Engineer: The surface this binder covers, on acyloxyacyl hydrolase from Gammaproteobacteria, is a largely hydrophobic face of strands with a helical stretch alongside. The design is a 73-residue minibinder.

Target, possibly one domain of the protein: MITLLQTLGRVVTVAAGVMPLAASASWMAGIELGRTETGGELVRLGISGPRAYALGQTGTWSWDVTPEMVVGRWSDGEYDRSVWEVGVTPLFAAHRAVSAGQIGINFGIGAHLLSAVRFEDRRLGSAFQFGDHIGVEWRSPSGRWTLGYRYQHLSNASIQPPNDGVEFHLLRLDWSF

Starting binder: DDDDDELDEFLRGILDLLEAMAGFLEEVLRELRRRMDDDDDDDDRKLYRAVYKRYEFVRRQIARLRRILRRRR

How do they fit together?

Analyst: The structures and rankings here are all computational predictions, with nothing measured. The binder's first helix lies across the target's W61, W63, F92 and F107 and continues to its helical V14 and V18. The second helix covers the target's F128 and F130. Salt bridges reach the target's R10, R96 and D132.

Engineer: Each trial alters the best design so far, the parent sequence, and swaps always refer to binder residues. What does L17G do?

Analyst: It ranks lower. L17, in the first helix, rests against the target's W63, F92, A93, I105 and F107. Glycine has no side chain to fill that space and tends to loosen helices. Either could matter, but the variant has no reliable pose to inspect.

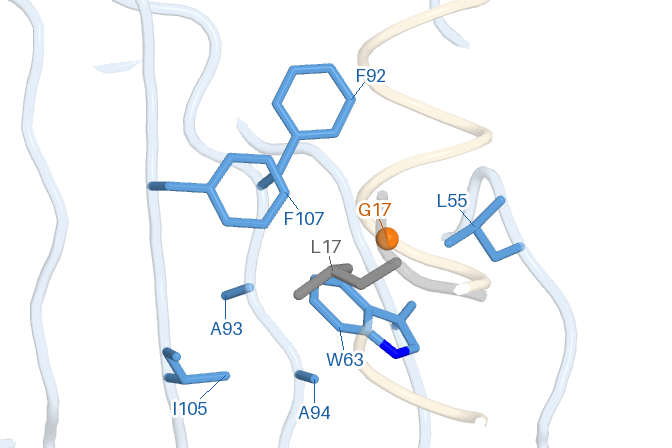
L17G is shown near the target's W63, F92 and F107, with the old side chain gray, the new one orange and target residues blue. These views use one predicted model apiece and draw its polar contacts as dashes; the text goes by what most predictions agree on, which may be fewer bonds.

Engineer: What about R35A with R54Q?

Analyst: That pair ranks far lower. The binder's R35 touches the target's R10 despite their like charges, while R54 lies against the target's I109 and F130 and forms a salt bridge with D132. Losing that bridge is a plausible cost, but the new pose is uncertain and neither swap is isolated.

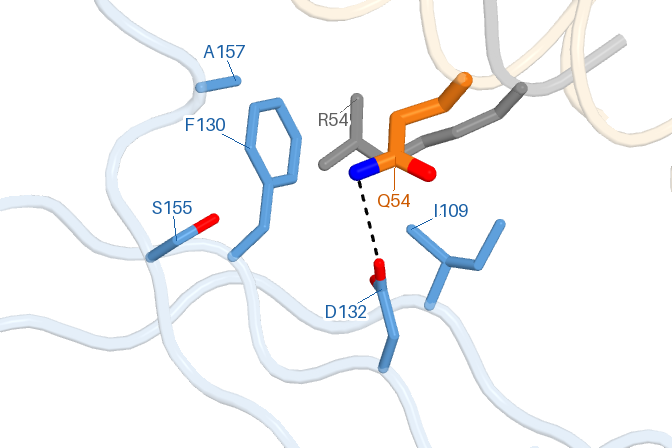
R54Q is shown with the target's I109, F130 and D132.

Engineer: And D44L with A50G, in the second helix?

Analyst: This design ranks higher and becomes the parent sequence. Leucine gives up the salt bridge from D44 to the target's R10 but still leans on that arginine. A50 sits against the target's F130, whereas glycine only grazes F130 and A157. The binder's R35 also gains contact with the target's T13. These contacts don't readily explain the gain, and neither swap can claim it alone.

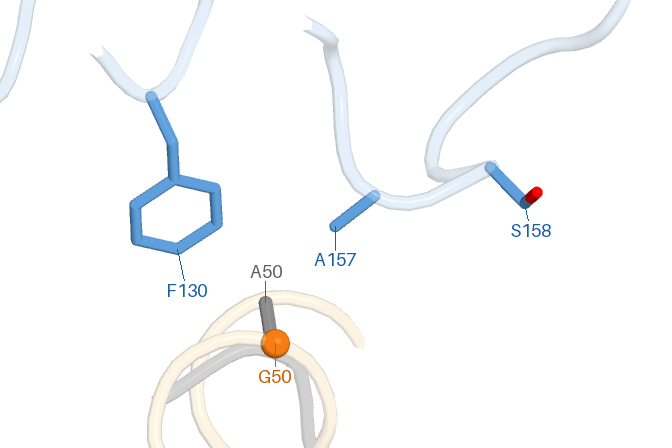
A50G is shown beside the target's F130, A157 and S158.

Engineer: How does L17G fare in this new background?

Analyst: It ranks lower here too. Leucine's packing against the target's W63, F92, A93 and F107 dwindles to glancing contacts. The binder's G13 gains a backbone hydrogen bond to the target's W63, but its V28 and R35 lose the target's V14. The aromatic patch appears to need a side chain filling it.

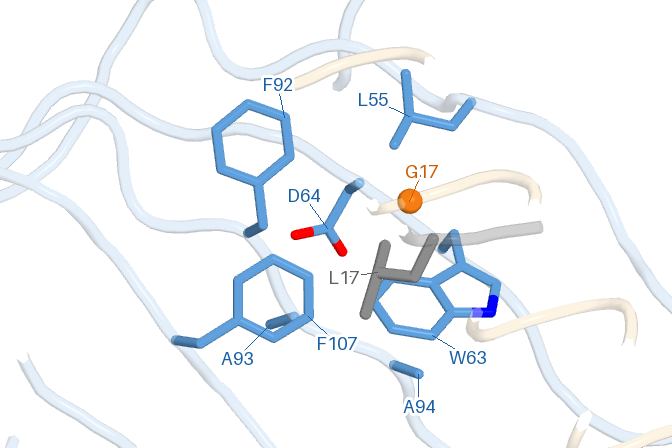
L17G appears among the target's W63, F92, A93 and F107.

Engineer: Suppose the first helix takes F10M and V28I.

Analyst: The result ranks lower. The binder's F10 touches the target's W61 and I105, and methionine keeps only W61. At binder position 28, isoleucine meets the target's V14 just as valine does. A flexible chain may cover less than the flat ring, though V28I could also contribute.

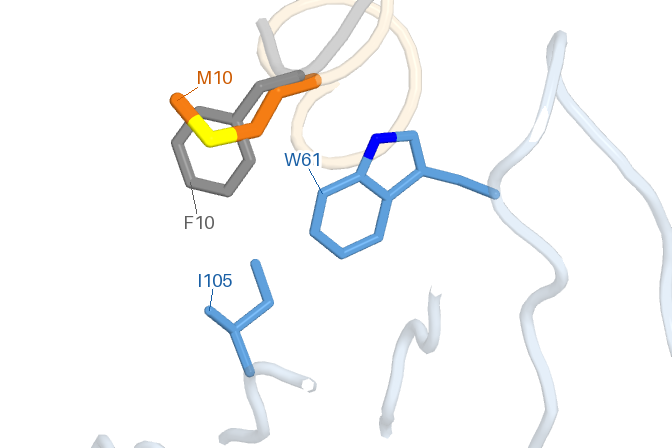
F10M is shown with the target's W61 and I105.

Engineer: What comes of D16K plus M21I?

Analyst: Together they rank lower. Lysine stays against the target's W63 but lacks the hydrogen bond D16 makes to the target's T58. Isoleucine keeps the target's F92 and F107 but misses I109, which the longer methionine reaches. Either loss could account for the drop.

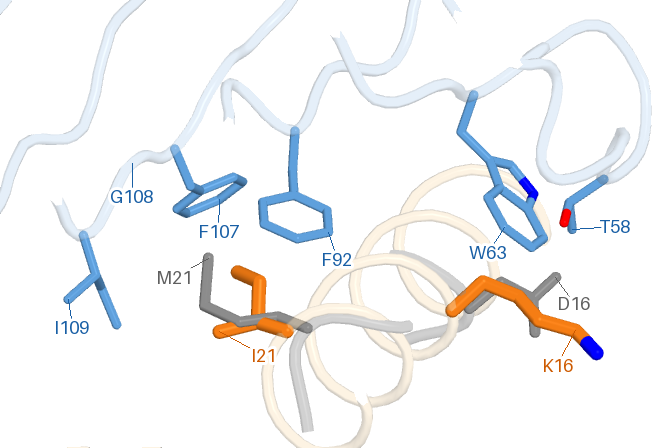
M21I and D16K are shown with the target's T58, W63, F92, F107 and I109.

Engineer: How about K46E and V58E?

Analyst: They rank far lower, with no dependable pose. The binder's K46 lies against the target's loop residue I159 and hydrogen-bonds to its backbone, a bond glutamate's side chain cannot donate. The binder's V58 has no consistent target contact, so a charge there might instead disturb the binder's own packing. Both explanations are conjecture.

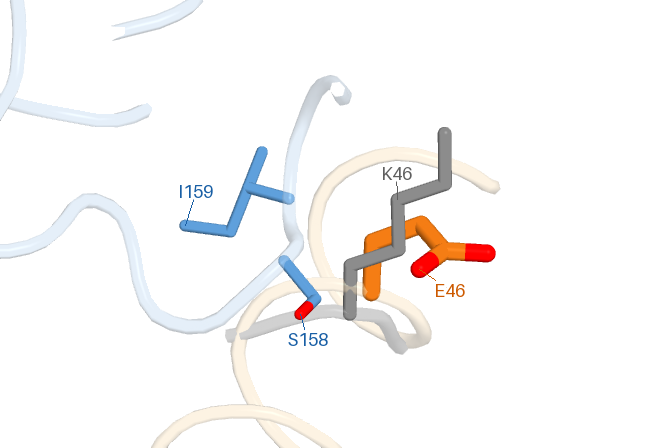
K46E is shown beside the target's S158 and I159.

Engineer: What if L17G comes with E27F?

Analyst: The combination ranks far lower. Glycine again only brushes the target's W63, F92 and F107. Phenylalanine keeps E27's contact with the target's V18 and adds V14, while the binder's V28 loses V14. Extra contact at this end evidently fails to make up for the missing leucine, and may carry its own cost.

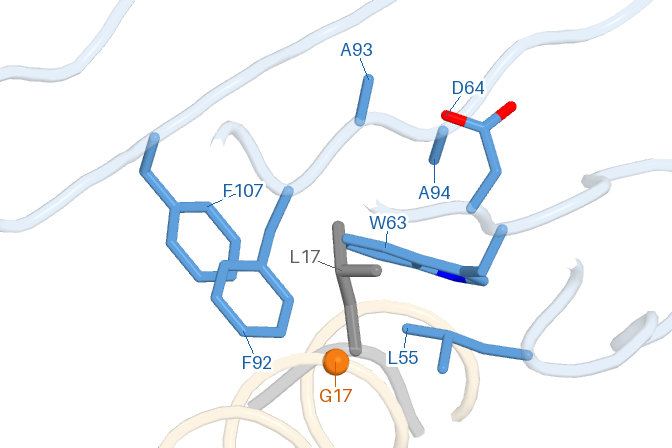
L17G is drawn with the target's W63, F92 and F107.

Engineer: And D16N by itself?

Analyst: It ranks lower, although asparagine retains both the hydrogen bond to the target's T58 and the contact with W63. Elsewhere, the binder's F24 gains the target's A15 and its L44 loses the target's R10. The local contacts offer no explanation, though with D16K also ranking lower in its pair, the negative charge may matter.

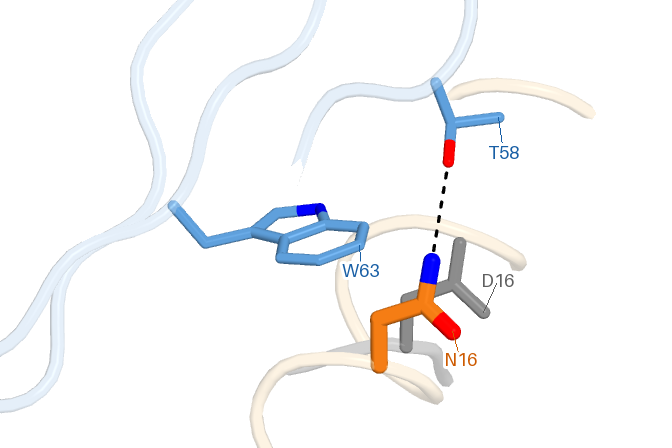
D16N is shown with the target's T58 and W63.

Engineer: What happens with A20K, a turn further along?

Analyst: Lysine ranks lower than alanine. The small methyl group sits against the target's F92, while lysine touches the target's L55 instead. The binder's R35 also loses the target's T13 and V14, and its D41 loses a salt bridge to the target's R10. A long, charged chain probably fits poorly here and shifts the helix.

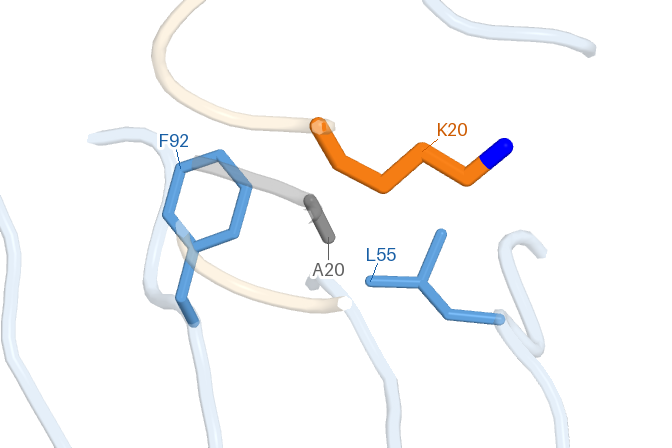
A20K is shown with the target's L55 and F92.

Engineer: Where does F24L land?

Analyst: It ranks lower. The binder's F24 spans the target's V18, M19, P90 and F92, and leucine keeps only P90 and F92. The binder's E27, V28 and E31 also lose contact with the target's helix. This suggests that the ring ties the helical stretch and the strands into one binding surface.

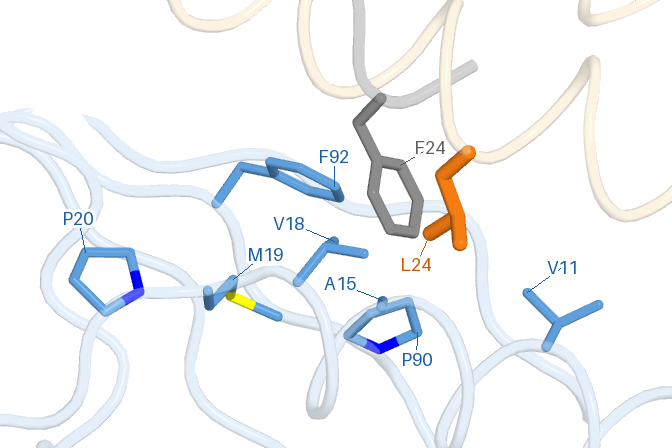
F24L is shown among the target's V18, M19, P90 and F92.

Engineer: And L18F?

Analyst: That swap ranks higher and joins the parent sequence. Leucine and phenylalanine both lie against the target's F107, so there is no new partner. The broader aromatic side chain may simply fit that ring better.

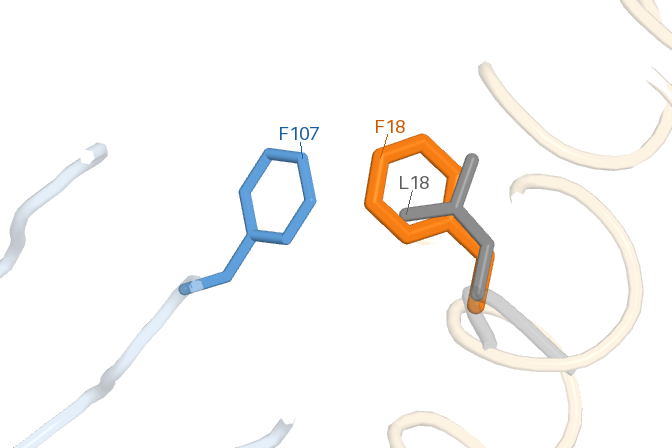
L18F is shown beside the target's F107.

Engineer: What do G13V and E31A do together?

Analyst: They rank far higher, and both enter the parent sequence. The binder's G13 hardly reaches the target's T58, whereas valine nestles against T58, W61, W63 and A94. Alanine keeps E31's contact with the target's V14. The binder's I14 also gains the target's F107, and its R54 gains a hydrogen bond to the target's S155. Filling a gap beside the tryptophans is an attractive explanation, but removing a charge beside the hydrophobic V14 could help too.

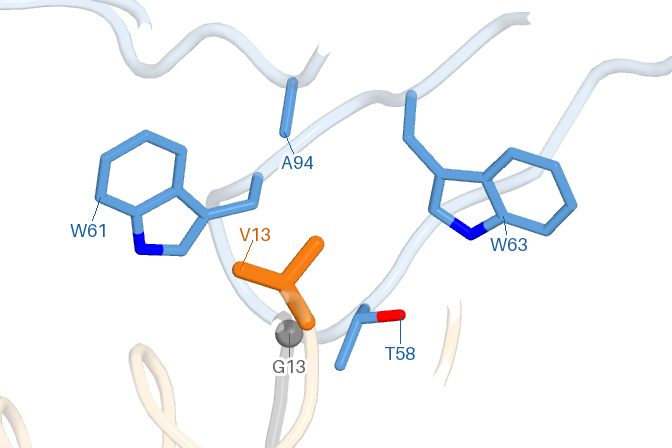
G13V is shown among the target's T58, W61, W63 and A94.

Engineer: How does L17F with E27H compare?

Analyst: It ranks far lower. Phenylalanine keeps leucine's contacts with the target's W63, F92, A93, A94 and F107 and adds I105. Its binder neighbors lose ground, however: V13 leaves the target's A94, I14 leaves I105, and F18 leaves F107. Histidine touches the target's V18 as glutamate does. Crowding around position 17 seems likely, although E27H may share responsibility.

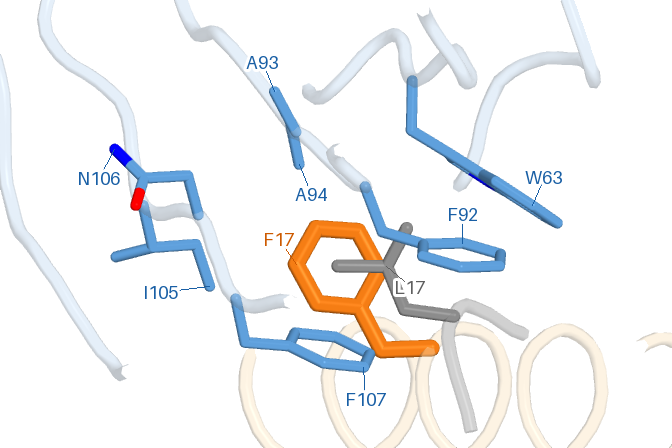
L17F is shown with the target's W63, F92, A94, I105 and F107.

Engineer: What about E9R and L44Y?

Analyst: The pair ranks lower. The binder's E9 lies along the target's G59, T60 and W61, hydrogen-bonding to both the side chain and backbone of T60. Arginine keeps only the G59 contact. Tyrosine rests against the target's R10, which L44 only skims in this parent sequence. The lost bonds to the loop may outweigh that gain, but the swaps aren't separated.

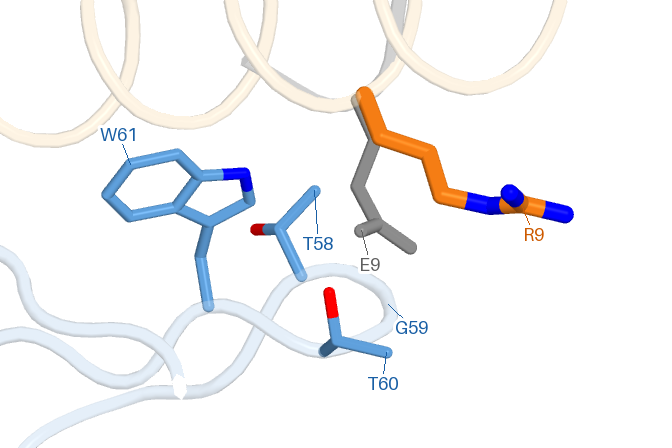
E9R is shown with the target's G59, T60 and W61.

Engineer: And E27T with K46M?

Analyst: This one ranks about level, so the parent sequence stays. Threonine preserves the contact with the target's V18. Methionine still lies against the target's I159, without lysine's hydrogen bond to the backbone. That bond therefore looks dispensable, unless the swaps offset each other.

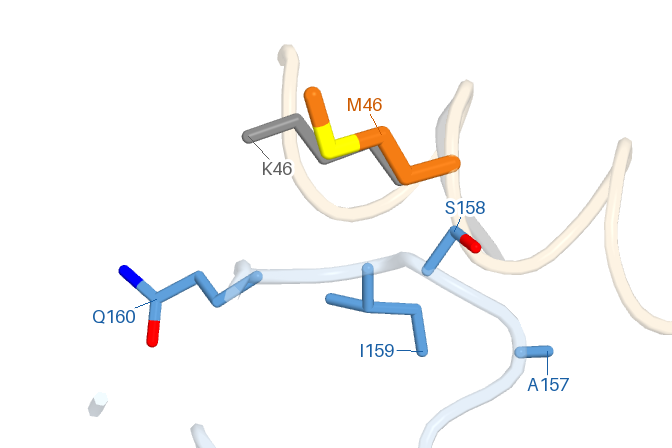
K46M is shown near the target's S158, I159 and Q160.

Engineer: Which design is best overall?

Analyst: The one carrying G13V, L18F, E31A, D44L and A50G. It ranks far higher than the start, and its interface is predicted with confidence.

Final binder: DDDDDELDEFLRVILDLFEAMAGFLEEVLRALRRRMDDDDDDDLRKLYRGVYKRYEFVRRQIARLRRILRRRR

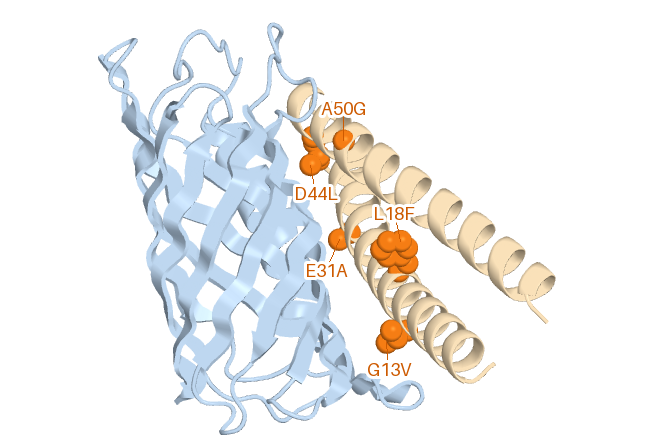
The whole final complex is shown with the target pale blue, the binder pale orange and side chains that differ from the start as orange spheres.

Engineer: So what does this target want from a binder?

Analyst: The predictions favor a well-fitted hydrophobic stripe along the binder's first helix. Leucine at 17 covers the target's W63, F92 and F107, phenylalanine at 18 meets F107, small alanine at 20 sits against F92, and phenylalanine at 24 links the target's strands and helix. Paired swaps also point to the binder's F10, M21 and V13, the last favored alongside A31. On the second helix, L47 and V51 cover the target's F130, though neither is varied.

Around that core, the predictions favor the binder's D16 by the target's T58 and, less certainly, E9 by the target's T60 and R54 by its D132. They weigh against glycine at binder position 17, asparagine at 16, lysine at 20 and leucine at 24. Phenylalanine at 17, aromatic rings at 27 and glutamate at 46 or 58 also warrant caution, although each appears only alongside another swap.